# Antibody Fv substitutions against a Lactococcus DNA-binding protein

Target, a DNA-binding protein from Lactococcus: MSRTGITVDNKMIDAEGISNFYSIEVSTARNKICEMKKDKRFMQGDYFRMSGRVWFPAFDEFLKIKDEEKYR

Starting Fv, with heavy (HC) and light (LC) chains each numbered sequentially: VH: QVQLVQSGAEVKKPGASVKVSCKAFGYTFTDFYIHWVRQAPGQGLEWVGWIDPEDGDTNYAQKFQGRVTMTRDTSISTAYMELSRLRSDDTAVYYCARVDDEEQSFAIWGQGTMVTVSS VL: DIQMTQSPSSVSASVGDRVTIACRASESVSKFLNWYQQRPGKAPQLLIYAASKLGSGVPSRFSGSGSGTDFTLTINSLQPEDFATYYCQQNLFSPPTFGGGTKLEIK

Predicted complex (target, then binder):
Amino acid sequence: MSRTGITVDNKMIDAEGISNFYSIEVSTARNKICEMKKDKRFMQGDYFRMSGRVWFPAFDEFLKIKDEEKYR
Amino acid sequence: QVQLVQSGAEVKKPGASVKVSCKAFGYTFTDFYIHWVRQAPGQGLEWVGWIDPEDGDTNYAQKFQGRVTMTRDTSISTAYMELSRLRSDDTAVYYCARVDDEEQSFAIWGQGTMVTVSS
Amino acid sequence: DIQMTQSPSSVSASVGDRVTIACRASESVSKFLNWYQQRPGKAPQLLIYAASKLGSGVPSRFSGSGSGTDFTLTINSLQPEDFATYYCQQNLFSPPTFGGGTKLEIK
């Protein structure tokens, strides 16, 4: 996961793009998008406007928040 | 050119309902959520909710749950917000708004619809 | 809900002045903070998104900074058209919430 020194692009991104950026399987990327979509704490409407895509900066923040929850 | 055009001003009595329309131009209506934001005279901005025009799914601010209904007609690229059991403190300008592709912020606003609730 | 607190609620300034407006979130919203300008009788217009990025067509005299809970909008060399009300808004968490506004008046 490219967390240090790399800022994600301000764009909508799909599971294939996430898979390539984070070096994870496409199915894992797809599952993470779905997990975020179900998390009512986030602005789902602004983030998931296009089929199969998510706003990249919000997805990256979601991953950071989830990582922090693991180690609480 | 991307534009949101709203219906005209409304005057209502307490207990009535109002339905405001928001017609979209210049883009694929079903690709973006429509948000509704209101502003009482001399006051700040308050988010009411959103509708996904693709499937009609909605999300309302808790304060309006049970009194607001958002719908759309995709054949005429129009979203609606209906507010029932109106009170005098519902007097406000009601805006529809859409996010921009790149900015994910309310970059596109309708002109606003004044709803006045008085006896 | 995330509370957004703006200060000051109003400020008087002259053309050519530099003005700074503050916005504080009740918990971290990372860089998911927008600024809007609203002229009397008009819909709000986007100025700044992602805390510091200029919206389309926005003059470079506007700038934003901050992350987490503390954010600032700065207007350099005020112009007559800048006398308006300014709102911050967080868009990380649902519901999106706005600050109470800062009215910028001509001195």

All structures are modelled, so every binding effect is a prediction rather than a measurement.

## 1. HC Y33A, LC S94A

Binding is evaluated for HC Y33A with LC S94A, which is predicted neither to help nor to hurt. HC Ala33 gives up the tyrosine's packing against target Gln44 and Gly45. LC Ala94 keeps its hydrogen bond to target Arg41, which uses only backbone atoms. The start remains the running best.

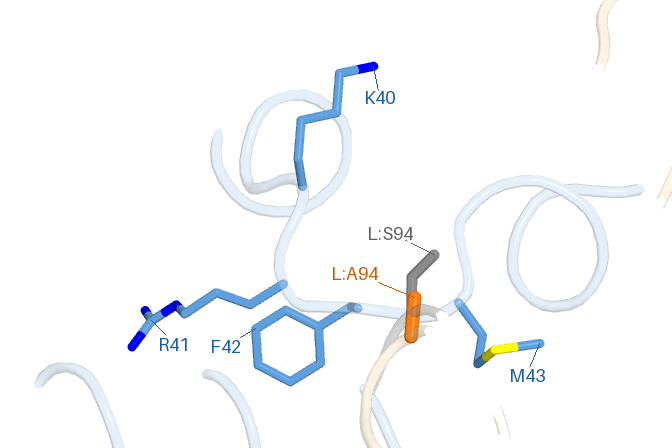
LC S94A near target Arg41 and Met43, with the old side chain gray, the new one orange and target residues blue. The close-ups each come from a single predicted structure, whose polar contacts are dashed; some don't hold up in repeat predictions, and the text doesn't count them.

## 2. HC V99Q, LC L92V

Benchmarked against the running best, this mutant ranks far lower for predicted binding. LC Leu92 originally rests against target Phe42 and Glu61, which a shorter valine may not reach. The mutant cannot be placed reliably, and either substitution could be responsible.

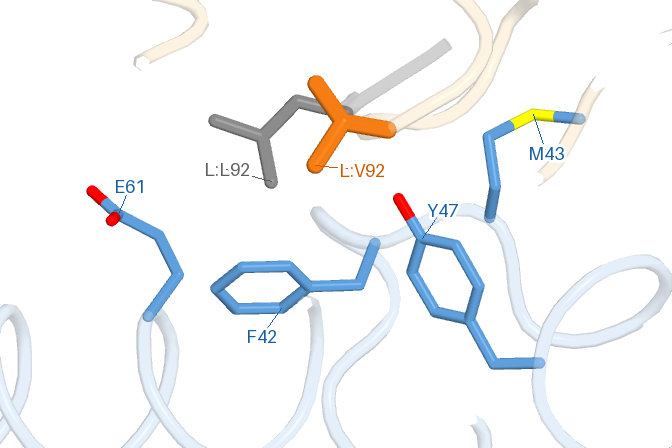
LC L92V overlaid on the earlier pose, beside target Phe42, Tyr47 and Glu61.

## 3. HC F32S, V99H; LC L92M, P96F

After these substitutions, the binder is expected to hold the target far more loosely than the running best does. They replace HC Phe32, which meets target Arg49, and LC Pro96, which meets target Met43. Losing the proline may reshape CDR-L3, though the new arrangement is uncertain.

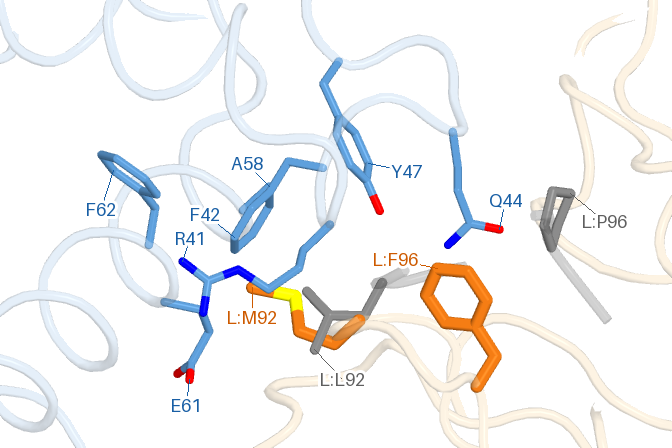
LC L92M and P96F with target Phe42, Gln44, Tyr47 and Glu61.

## 4. HC D101N; LC L92I, F93V, S94R

Assessed for target binding, this mutant is predicted to bind less strongly than the running best. Neutral asparagine cannot keep the salt bridge from HC Asp101 to target Arg49. Valine offers less surface than LC Phe93 to target Phe42 and Ile65. Without a dependable pose, both explanations are tentative.

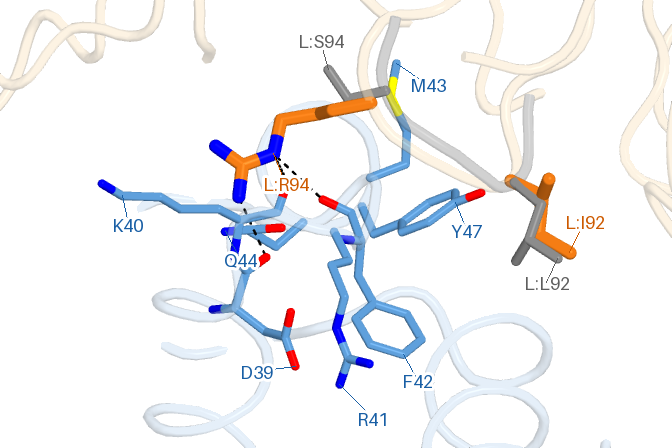
LC L92I and S94R with target Arg41, Phe42 and Tyr47.

## 5. HC Y33N, V99Q; LC F93Q, P95I

Following these substitutions, the binder is predicted to bind much less tightly. No clear binding mode emerges. Polar amides replace the rings of HC Tyr33 and LC Phe93, and glutamine probably suits the nonpolar target Phe42 and Ile65 poorly.

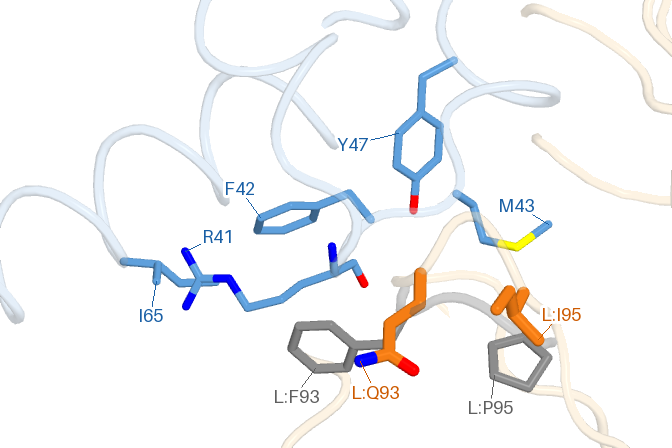
LC F93Q and P95I overlaid on the earlier pose, near target Phe42, Met43 and Ile65.

## 6. HC D31R, E102R; LC S30L, P96S

Binding is evaluated for this set, and the predicted loss is large. Leucine cannot reproduce the side-chain hydrogen bond from LC Ser30 to target Glu61, while both HC substitutions reverse charges at the interface's edge. The complex is too uncertain to identify a cause.

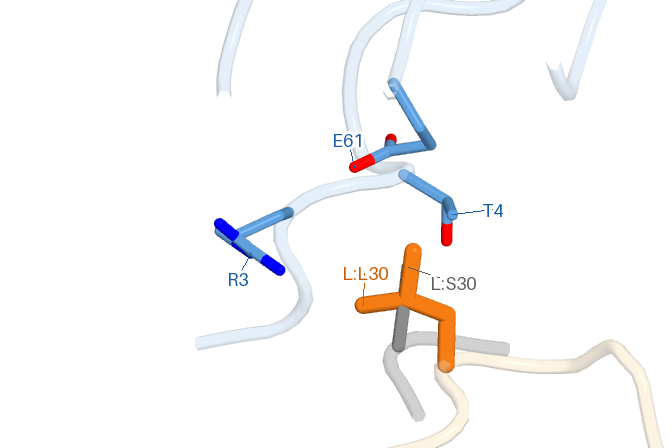
LC S30L with target Arg3, Thr4 and Glu61.

## 7. HC V99K, LC S94W

Compared with the running best, this mutant ranks about equally for computed binding. HC Lys99, like valine, lies against target Asp46 without a salt bridge. LC Trp94 keeps the backbone bond to target Arg41 and adds a hydrogen bond to the target Gln44 backbone. The pose shifts and HC Phe32 leaves target Arg49, so gains and losses may cancel. Neither substitution is kept.

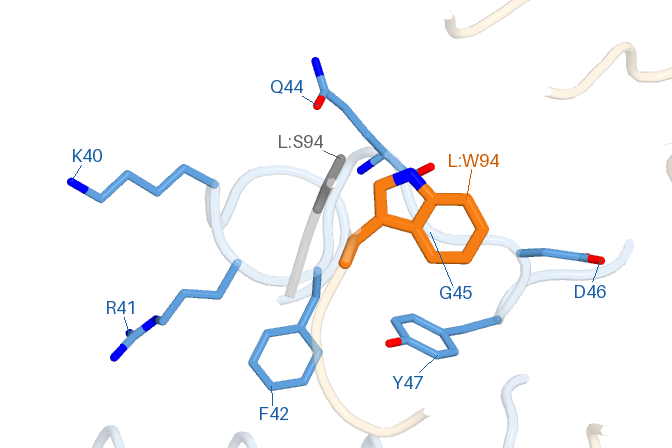
LC S94W with target Arg41, Gln44, Gly45 and Asp46.

## 8. HC V99M, LC P95L

With this pair, the modelled binder holds on about as tightly as the running best. HC Met99 still meets target Asp46, and LC Leu95 reaches target Gln44, whereas the proline had no steady partner. The pose again shifts, trading contacts without evident benefit. The start remains the running best.

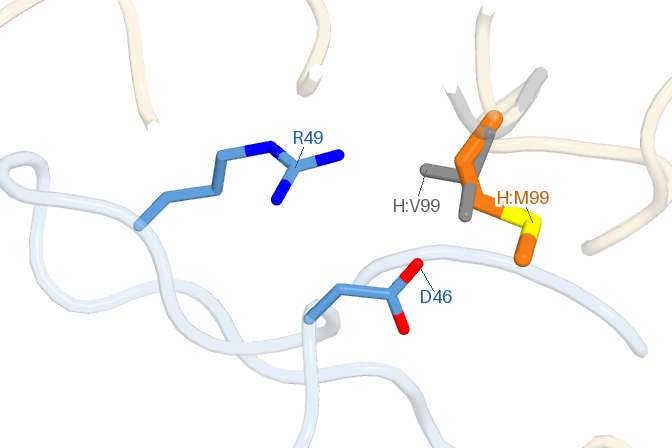
HC V99M with target Asp46 and Arg49.

## 9. HC Q104E, LC L92Y

When binding is assessed, this mutant is predicted to bind far less strongly than the running best. HC Q104E adds a charge beside target Trp55, and tyrosine may crowd the site LC Leu92 occupies against target Phe42. No reliable structure separates these possibilities.

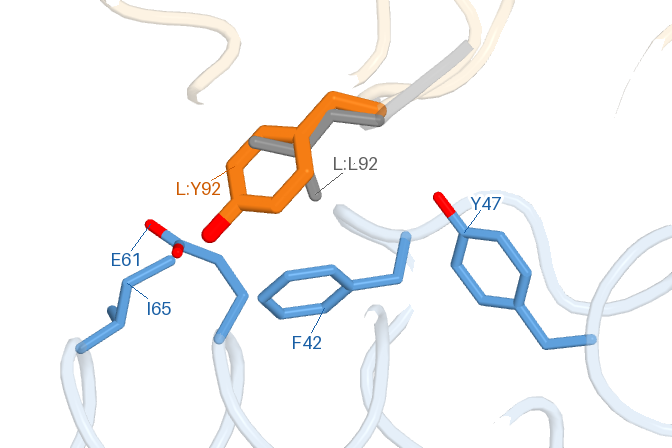
LC L92Y overlaid on the earlier pose, near target Phe42, Tyr47 and Glu61.

## 10. HC V99Y, E102Y; LC F32K, S94M

Following these substitutions, much weaker binding is expected. LC Phe32 originally covers target Trp55, Pro57, Ala58 and Glu61. Flexible, charged lysine is plausibly a poor replacement on that largely nonpolar patch, but the pose is unresolved and the other substitutions may contribute.

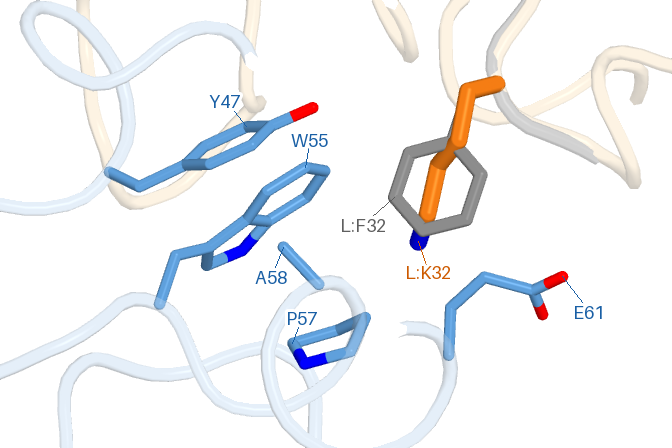
LC F32K overlaid on the earlier pose, beside target Trp55, Pro57 and Glu61.

## 11. HC V99S, D101L; LC F32W, A50E

Binding is evaluated for this combination, which is predicted to help. HC Ser99 hydrogen-bonds to target Asp46, where valine only packed. LC Trp32 stays on target Trp55 and Pro57 while its larger ring reaches target Thr7 and Asn10. LC Glu50 adds a hydrogen bond to that asparagine. HC Leu101 exchanges the salt bridge with target Arg49 for packing.

The pose shifts, letting HC Tyr33 and HC Trp50 bond to the target backbone at Phe48 and Gln44, respectively. Mutant 8 makes those bonds without improving, so the new side-chain contacts seem the likelier explanation. All four substitutions enter the running best.

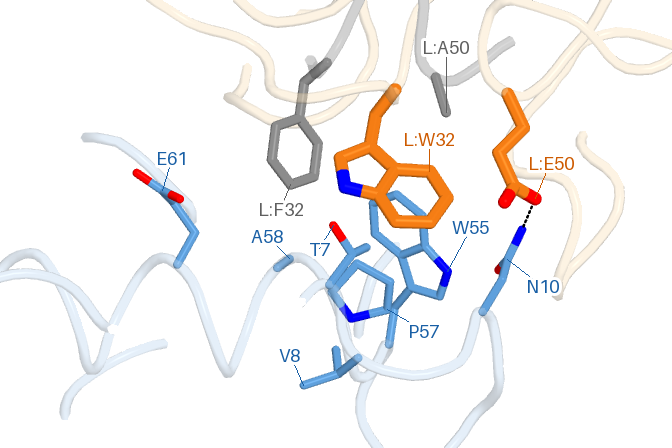
LC F32W and A50E with target Thr7, Asn10, Trp55 and Pro57.

## 12. HC F32H, Q104P

Benchmarked against the new running best, this mutant ranks higher for predicted binding. HC Pro104 loses glutamine's hydrogen bond to the target Asp46 backbone but sits against target Tyr47 as well as Trp55. HC Glu103 gains contact with target Asn10 and Trp55, while HC Leu101 leaves target Arg49.

Proline may fit the aromatic rings and stiffen CDR-H3. HC position 32 has no steady target contact before or after, though an indirect effect is possible. Both substitutions carry forward.

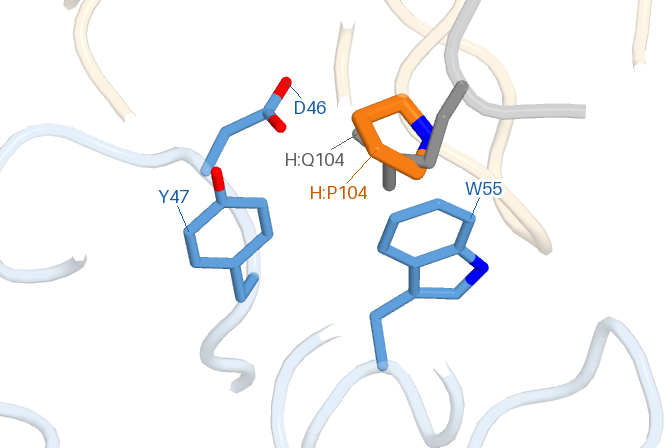
HC Q104P with target Asp46, Tyr47 and Trp55.

## 13. HC D52R, N59S, E103P, S105H

After these substitutions, the binder is predicted to hold the target more tightly than the running best does. HC Arg52 lies against target Met50, which the shorter aspartate only grazed. HC Ser59 retains a hydrogen bond to target Gln44. HC Pro103 gives up target Asn10 but stays on target Trp55, and HC His105 has no steady target partner.

HC Leu101 now meets target Met12 and Tyr47, suggesting that consecutive prolines position the loop favorably. No substitution is isolated, and all four join the running best.

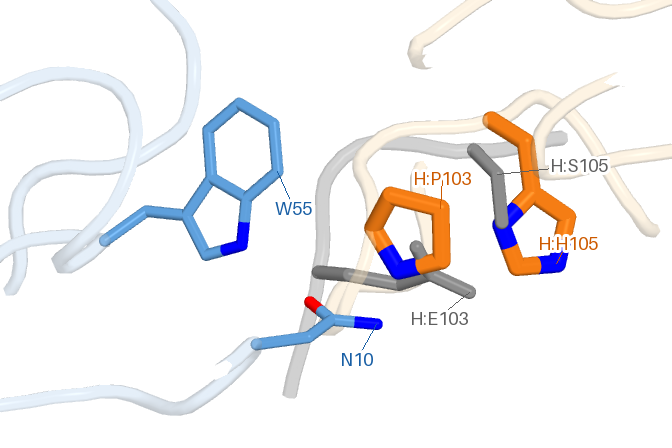
HC E103P and S105H with target Asn10 and Trp55.

## 14. HC S99M, P103T, P104M; LC W32I

Assessed against the running best, this mutant has far weaker computed binding. HC Met99 loses the hydrogen bond to target Asp46, and HC Thr103 only brushes target Trp55. HC Met104 and LC Ile32 keep packing on that tryptophan but lose their other partners. Methionine at HC 99 is tolerated in mutant 8, where it displaces no hydrogen bond. Here, lost bonding, packing and rigidity may combine.

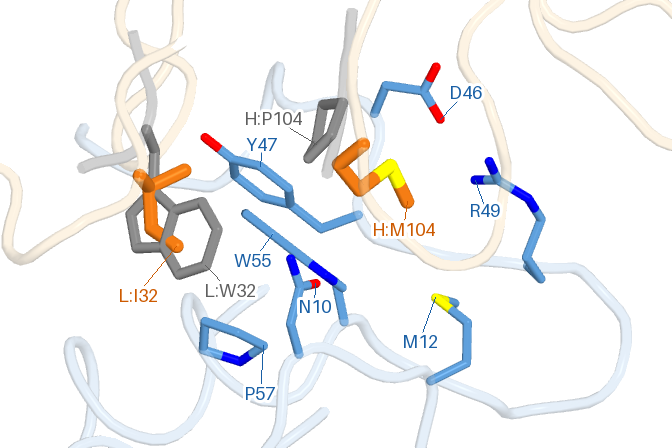
HC P104M and LC W32I with target Asn10, Tyr47, Trp55 and Pro57.

## 15. HC W50H, P104L, F106R; LC F93I

Following these substitutions, the binder is expected to bind far less tightly. They remove HC Trp50 from target Gln44, HC Pro104 from target Tyr47 and Trp55, and LC Phe93 from target Phe42 and Ile65. Lost ring packing is a plausible cause, although the mutant has no trustworthy pose.

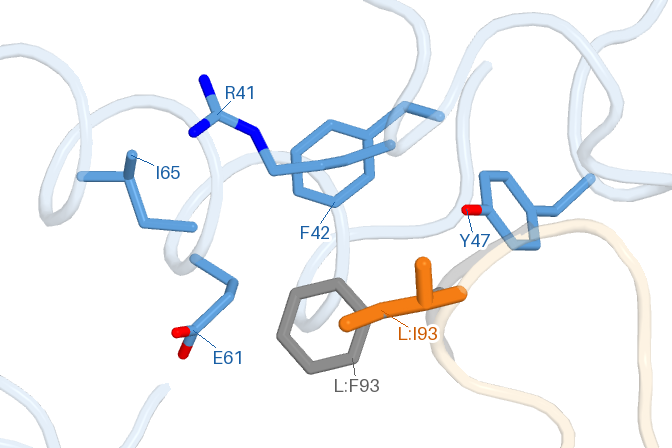
LC F93I overlaid on the earlier pose, near target Phe42, Glu61 and Ile65.

## 16. HC S99H, L101R, P104L; LC P95T

Binding is evaluated for this set, which is predicted to hurt it greatly. HC Arg101 gains a salt bridge to target Asp46, but HC His99 loses serine's hydrogen bond there. HC Leu104 disengages from target Tyr47 and Trp55, while LC position 95 stays marginal. The new salt bridge apparently cannot offset these losses.

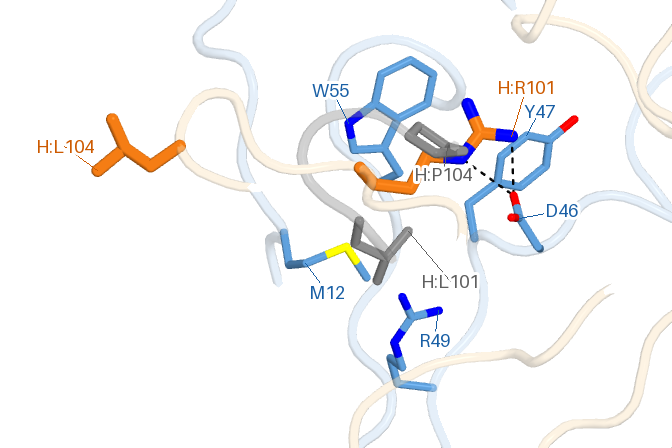
HC L101R and P104L with target Asp46, Tyr47 and Trp55.

## Final design and target preferences

Mutant 13 is the overall best, with far better predicted binding than the start. It carries HC F32H, D52R, N59S, V99S, D101L, E103P, Q104P and S105H, plus LC F32W and A50E.

Final sequence: VH: QVQLVQSGAEVKKPGASVKVSCKAFGYTFTDHYIHWVRQAPGQGLEWVGWIRPEDGDTSYAQKFQGRVTMTRDTSISTAYMELSRLRSDDTAVYYCARSDLEPPHFAIWGQGTMVTVSS VL: DIQMTQSPSSVSASVGDRVTIACRASESVSKWLNWYQQRPGKAPQLLIYEASKLGSGVPSRFSGSGSGTDFTLTINSLQPEDFATYYCQQNLFSPPTFGGGTKLEIK

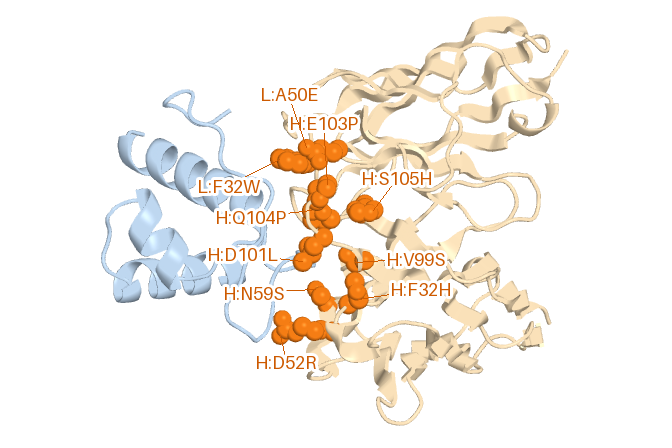
The final complex, with the target pale blue, the binder pale orange and side chains that differ from the start as orange spheres.

Because substitutions come in groups, individual preferences are inferences. The predictions favor neutral hydrogen-bond donors around target Asp46, supplied by HC Ser99, HC His35 and LC Asn91. Around target Tyr47 and Trp55 they favor rings and nonpolar surface: HC Leu101, HC Pro103, HC Pro104 and LC Trp32. LC Leu92 and LC Phe93 extend that packing toward target Phe42, Glu61 and Ile65.

HC Tyr33, HC Trp50 and LC Ser94 hydrogen-bond to the backbone of the target loop spanning Lys40 to Phe48. At the edges, the predictions favor a polar partner for target Asn10 at LC 50 and a long side chain for target Met50 at HC 52.

They disfavor replacing LC Leu92 or LC Phe93, removing the aromatic ring at LC 32, enlarging HC Ser99 or giving up the CDR-H3 prolines.